Mutating a helical minibinder against a DUF3572 family protein

The target was a DUF3572 family protein from Phaeovulum.

Target sequence: MRIGQDTAEDLAASATIWLAGDPEIAGGFLSATGLAPEDLAQVAGDRGFLLAVLDYLLQRDDWVLAFARDQGIDPALPMLARQVLAGRAGMNWT

Starting binder: MDERLKKIKKLRKLVRRLKILYAFYKLFKKIGEDEEEQYEEFKKELREELAKIQKIVEKIKEESEDEDEEAEEELEKIEEALKRLEELMKNN

Structure prediction before any mutation:
């Protein structure tokens, strides 16, 4: 299954909205990234921010399943979206 | 070249950003009882961004004699999203 760039970004934004609805999950994300409210205003919706959200979500299978259930989507889609966003970064570090 | 579609795709990104910021505004309001001035500043930024996006939508509609059905569908989705966000922010 393949999804486009805009769809991947929309899914990551939905994941962001989902995690923001749970203070414990959102608090963990903000702590892990070091983001304060003023930082959010600068980076929200940026590709790097959206990728960080998906990476955070994907650390726990129960979060992925809960998010997918909430959105009525295939639980494989968050990983596909992450791959799309990461692949567009053009990484050739090795 | 469809410059109108290019502008609409840019709007889609701005609306996505606005939705994210509103979600965090709700979170901060829910958990941060002792930082009320910070929430009002954040809400002000959201309202300013919403107004900016609404002006861009109006400009695109004024310039359009375009019959591109895909562009019109995307613009309608954006307008519906903006109307919903505006209603949510009034009730806050």

All structures and effects on binding described here are computed estimates, and none has been tested experimentally.

The first mutant carried Arg17Ala, Leu27Tyr and Glu63Met, and it scored below the starting binder. In the binder's first helix, Arg17 had hydrogen-bonded to the backbone of target Ala41, which an alanine side chain cannot do. Tyr27 kept leucine's contact with target Pro23, added Ala26 and Leu30, and bonded to the Gly27 backbone, while Met63 lay off the interface. The starting binder remained the parent sequence.

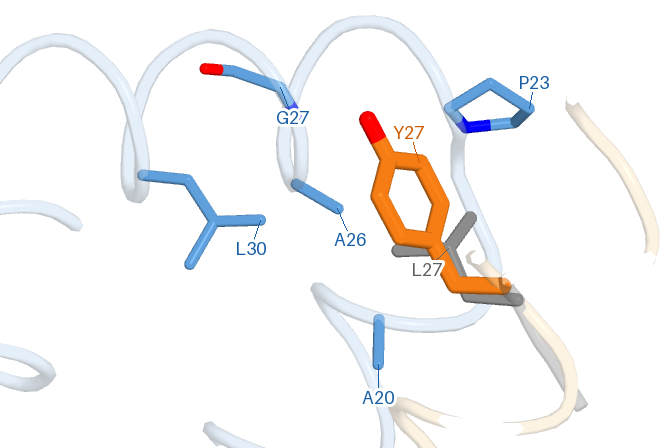
Leu27Tyr near target Pro23, Ala26, Gly27 and Leu30, with the old side chain gray, the new one orange and target residues blue. The close-ups each come from a single predicted structure, whose polar contacts are dashed; the description keeps to bonds found in a majority of the models.

Lys19Ile, Leu27Ile and Glu45Leu were strongly disfavored by the calculation. Ile19 settled against target Ile17, and Ile27 reached target Ala20 and Ala26, while Leu45 made no lasting contact. However, binder Ala23 lost target Ile17 and binder Ile20 lost target Ala13, so the new packing may have come at its neighbors' expense.

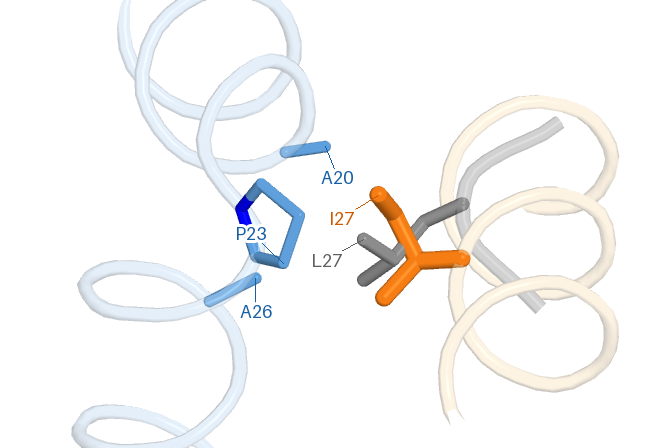
Leu27Ile beside target Ala20, Pro23 and Ala26.

Next came Arg16Leu, Arg17Val and Phe24Tyr, which scored far below the parent sequence. Leucine gave up Arg16's salt bridges to target Glu9 and Asp10, and valine gave up Arg17's hydrogen bond. Tyr24 bonded to the backbone of target Thr16 but lost Leu30, apparently too little compensation.

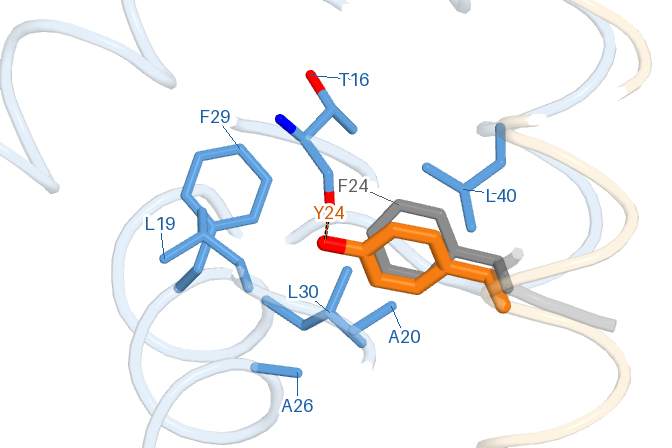
Phe24Tyr among target Thr16, Ala20, Leu30 and Leu40.

Arg12Met with Lys30Pro was predicted to destabilize the complex. Arg12 had paired with target Asp6 and Asp10, whereas neutral methionine only grazed Asp10. Proline can disrupt a helix, and binder Ile31 next door lost target Pro23, so either mutation could have been responsible.

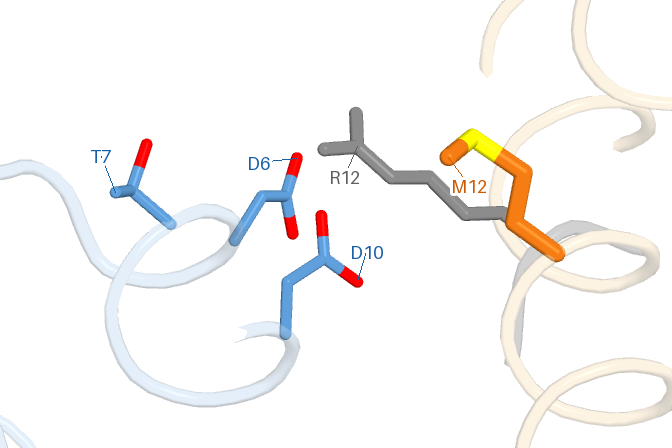
Arg12Met facing target Asp6 and Asp10.

The calculation heavily disfavored Arg17His, Lys19Tyr and Ile20Val. No reliable pose emerged, so the new contacts could not be read. Binder Ile20 had sat among target Ala13, Thr16, Ala44 and Phe49, a site that valine might underfill.

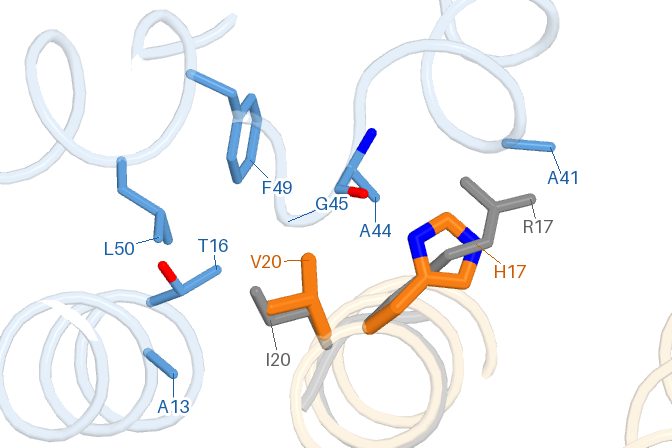
Ile20Val and Arg17His near target Ala13, Thr16, Ala41, Ala44 and Phe49.

Arg16Tyr, Arg17Tyr and Phe24Tyr together scored far below the parent sequence. Again the binder could not be placed with confidence. Losing the charges at positions 16 and 17 beside an acidic surface was a plausible cause, though unproven.

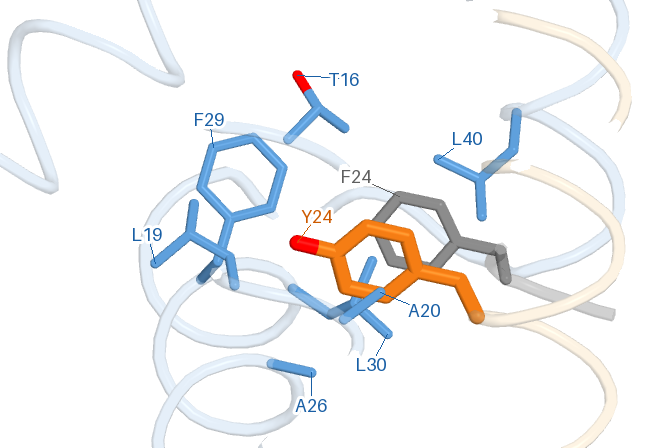
Phe24Tyr with target Thr16, Ala20, Leu30 and Leu40.

A mutant with Arg16Tyr, Arg17Ile and Lys30Asp was disfavored. Tyr16 lay against target Asp10 and Ala13 without salt bridges, and Ile17 met target Ala44 and Gly45 without a hydrogen bond. Asp30 made no stable contact. Binder Lys13 picked up target Glu9, perhaps softening the loss.

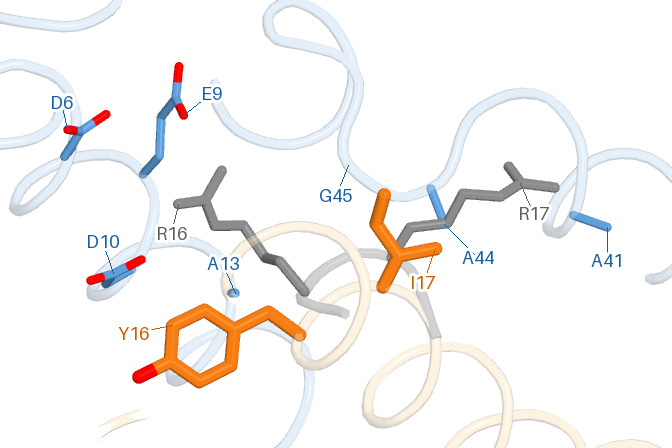
Arg16Tyr and Arg17Ile near target Glu9, Asp10, Ala13, Ala44 and Gly45.

Ile20Ala, Ile31Gln and Phe42Trp were predicted to destabilize the complex greatly. Alanine kept only target Ala44 from isoleucine's site, probably leaving a hollow in the middle of the interface. Gln31 merely brushed target Pro23, and Trp42, in the second helix, lost phenylalanine's faint contact with target Ala41.

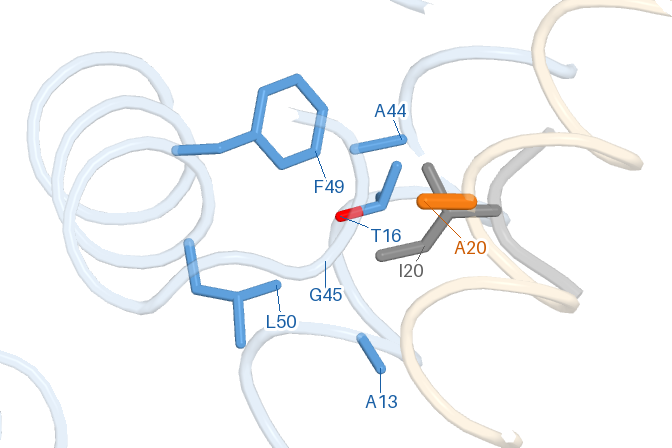
Ile20Ala amid target Ala13, Thr16, Ala44 and Phe49.

With Arg16Asp, Ile20Val and Leu27Pro, the binder scored far below the parent sequence. The model gave no trustworthy pose. On chemical grounds, aspartate would repel target Glu9 and Asp10, valine would shrink a central side chain, and proline would strain the binding helix.

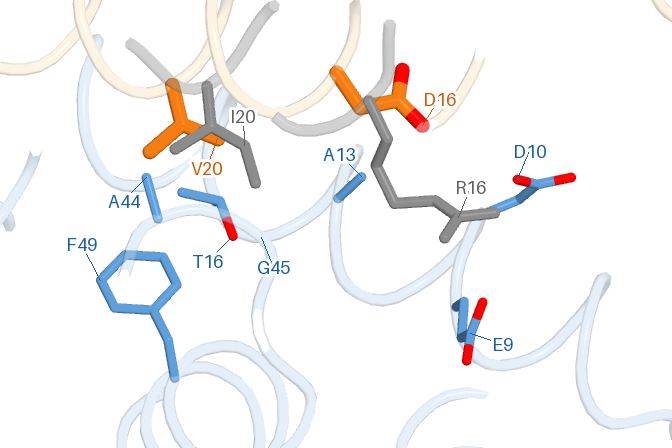
Ile20Val and Arg16Asp near target Glu9, Asp10, Ala13 and Phe49.

Arg16Lys, Phe24Ser and Leu27Val were strongly disfavored. The pose shifted, and Lys16 held target Glu9 but not Asp10. Phe24 had spanned target Thr16, Ala20, Leu30 and Leu40, of which small, polar serine kept only Leu40. Val27 traded target Pro23 for Ala20 and Ala26.

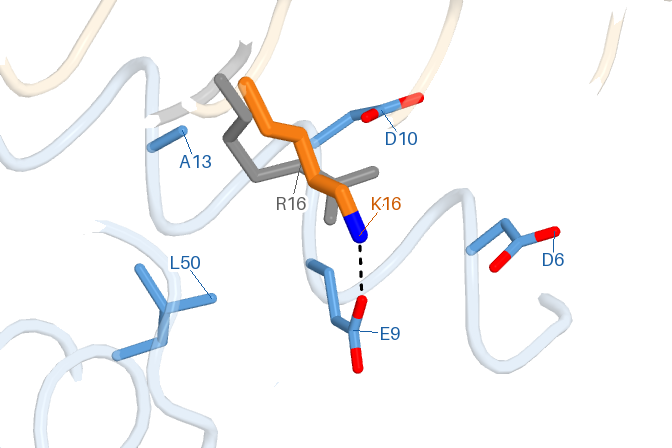
Arg16Lys facing target Glu9, Asp10 and Ala13.

Arg12Lys with Glu74Leu was favored by the calculation. Lysine preserved the salt bridges to target Asp6 and Asp10, and binder Arg16 gained one to Asp6. Leu74, in the third helix, lay off the interface, so any contribution from it was probably indirect. Both mutations entered the parent sequence.

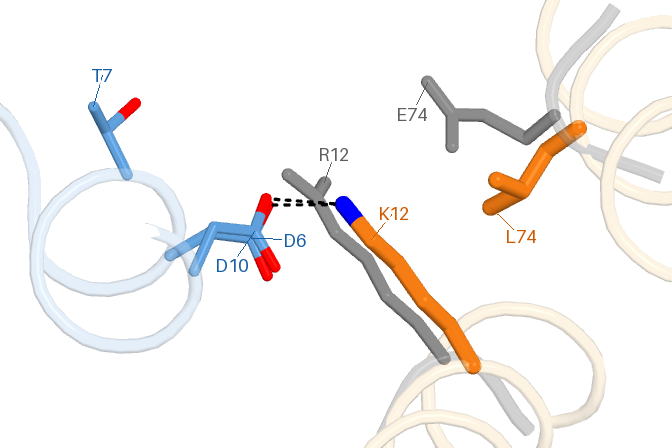
Arg12Lys and Glu74Leu, with target Asp6, Thr7 and Asp10.

Against this new parent sequence, Arg16Tyr, Arg17Lys and Phe24Leu scored much lower. Tyr16 still covered the target's acidic patch but could not neutralize it. Lys17 lost the backbone hydrogen bond, and Leu24 retained only target Leu40, so both polar and hydrophobic contacts thinned.

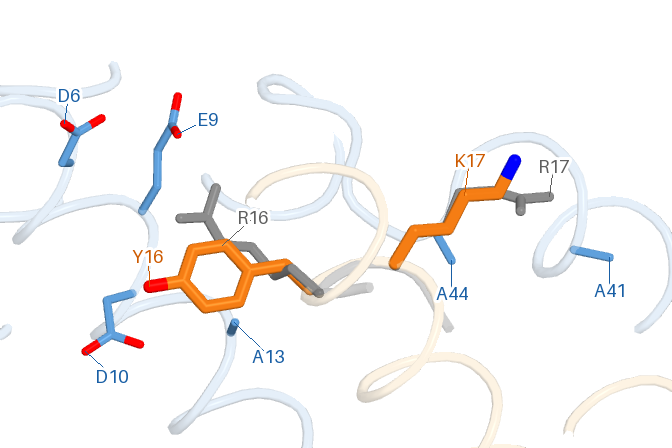
Arg16Tyr and Arg17Lys near target Asp6, Glu9, Asp10, Ala41 and Ala44.

Arg17Phe, Phe24Leu and Leu27Ile scored about level with the parent sequence, which was kept. In a shifted pose, Phe17 rested on target Val43 and Ala44, Leu24 on Leu35, and Ile27 on Ala20, Ala26 and Leu30. This packing may have offset the loss of binder Lys12's salt bridges, and it suggested that Phe24 was replaceable in some settings.

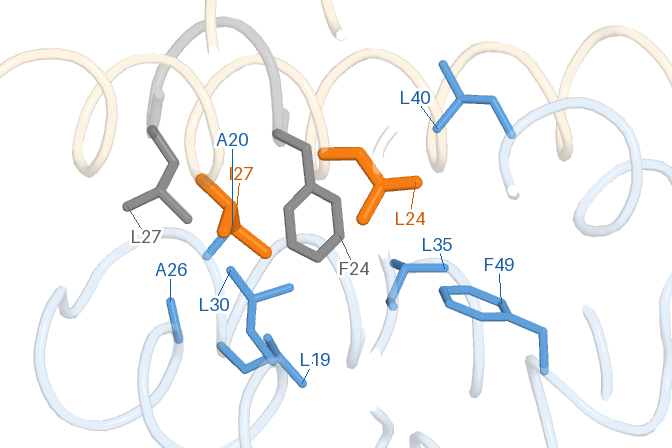
Phe24Leu and Leu27Ile near target Ala20, Ala26, Leu30 and Leu35.

For Arg16Gln, Ile20Phe and Ile31Leu, the prediction was a large destabilization. Phe20 extended its reach to target Ile17, Gly45 and Leu50, but binder Leu21 and Ala23 lost contacts, possibly through crowding. Gln16 formed no salt bridges, and Leu31 only skimmed target Pro23. A wider footprint at one position did not ensure a better design.

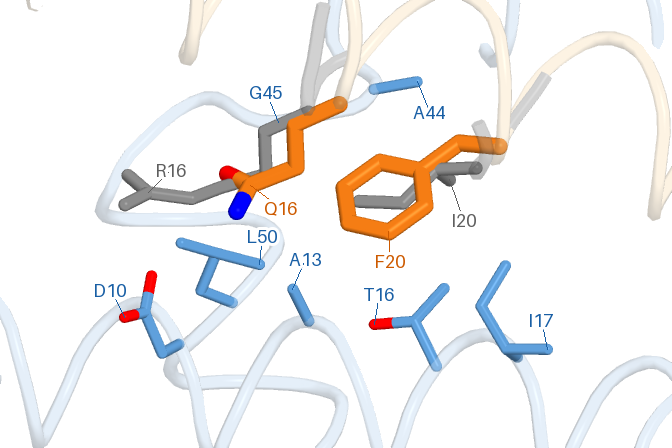
Ile20Phe and Arg16Gln near target Asp10, Ala13, Ile17 and Leu50.

Leu27Tyr, Gln38Glu and Glu45Phe scored above the parent sequence. The tyrosine ring again spread across target Pro23, Ala26 and Leu30. Phe45 brought the second helix against target Ala41, while binder Glu38 made no lasting contact. Either aromatic residue could have helped, although tyrosine had not sufficed in the first mutant. All three mutations were carried forward.

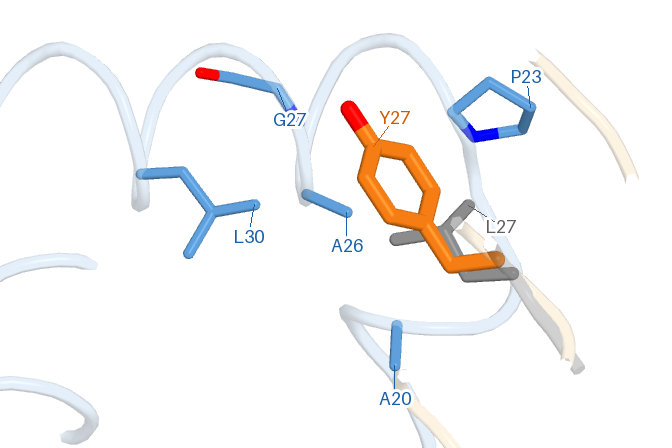
Leu27Tyr alongside target Pro23, Ala26 and Leu30.

The calculation strongly disfavored Lys19Ile, Ala23Ile and Ile31Trp. Both new isoleucines pressed on target Ile17, with Ile23 also reaching Thr16 and Ala20, while Trp31 found no steady partner. Binder Lys12 and Arg16 both let go of target Asp6, and binder Arg17 changed partners. The added bulk may have nudged the helix out of position.

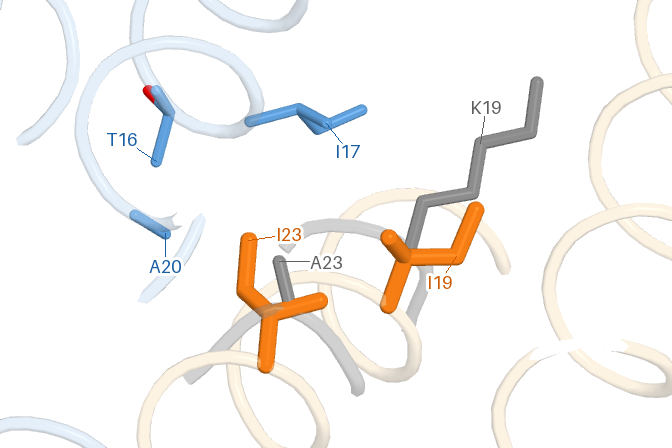
Ala23Ile and Lys19Ile against target Thr16, Ile17 and Ala20.

Met1Pro, Glu41Asp and Lys52Asp were predicted to stabilize the complex. Only Asp41, in the second helix, touched the target, at Pro37. Elsewhere, binder Lys13 paired with target Asp46, and binder Arg17 added hydrogen bonds to the backbone of target Gln42 and Ala44, though Lys12 lost target Asp10. The benefit may have been largely indirect, and all three joined the parent sequence.

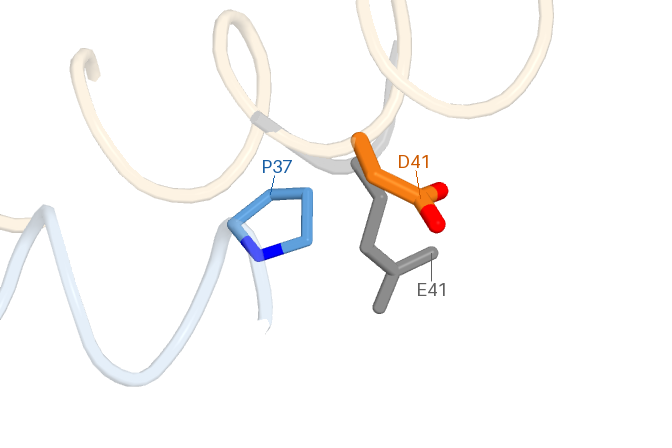
Glu41Asp beside target Pro37, with the old binder laid onto the new pose.

Arg17Ala, Asp34Glu and Glu76Lys left the predicted stability about unchanged and were not adopted. Alanine surrendered Arg17's backbone hydrogen bonds and its salt bridge to target Asp46, and the other mutations lay off the interface. The contacts did not explain this tolerance, which cautioned against treating Arg17 as essential.

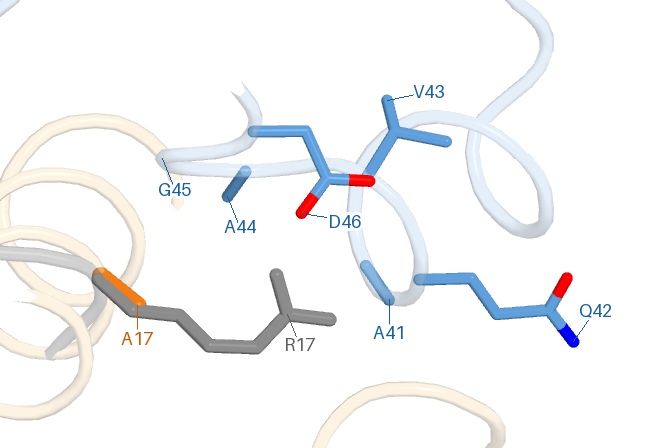
Arg17Ala near target Ala41, Gln42, Ala44 and Asp46.

Gln54Lys with Glu76Lys was neither favored nor disfavored. These positions, in the second and third helices, had no stable target contact before or after, and the parent sequence stood.

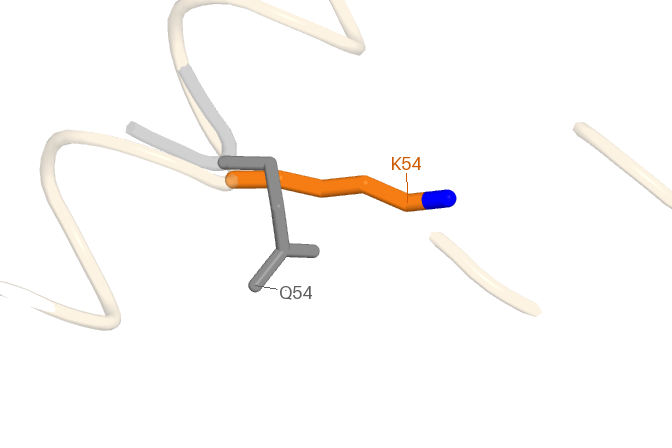
Gln54Lys, with no target residue close enough to be drawn.

The best design combined Met1Pro, Arg12Lys, Leu27Tyr, Gln38Glu, Glu41Asp, Glu45Phe, Lys52Asp and Glu74Leu. It scored far above the starting binder, with a confidently predicted interface.

Final binder: PDERLKKIKKLKKLVRRLKILYAFYKYFKKIGEDEEEEYEDFKKFLREELADIQKIVEKIKEESEDEDEEAEELLEKIEEALKRLEELMKNN

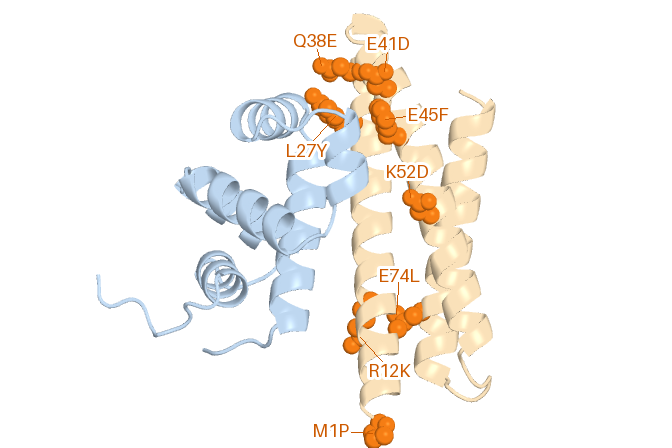
The final complex, with the target pale blue, the binder pale orange and side chains that differ from the start as orange spheres.

Because mutations always came in groups, the lessons for single positions are inferences. The predictions favored a binder helix with positive charge at one end: lysine at 12 and arginine at 16, facing target Asp6, Glu9 and Asp10. Every mutant that replaced Arg16 scored lower. Lys13 and Arg17 complemented target Asp46, though position 17 was more forgiving.

Further along, the predictions favored hydrophobic side chains of fitting size. Binder Ile20 sat among target Ala13, Thr16, Ala44 and Phe49, and mutants with smaller or larger residues there fared badly. Leu21 and a small Ala23 flanked it, Phe24 and Phe28 covered the patch around target Leu40, and Tyr27 spanned target Pro23, Ala26 and Leu30. In the second helix, Glu38, Asp41, Phe42 and Phe45 lined the target from Pro37 to Ala41. The changes to avoid, by these calculations, were removing the charge at 12 or 16, resizing position 20, placing a polar residue at 24, adding bulky side chains at 19 and 23, and putting proline within the binding helix.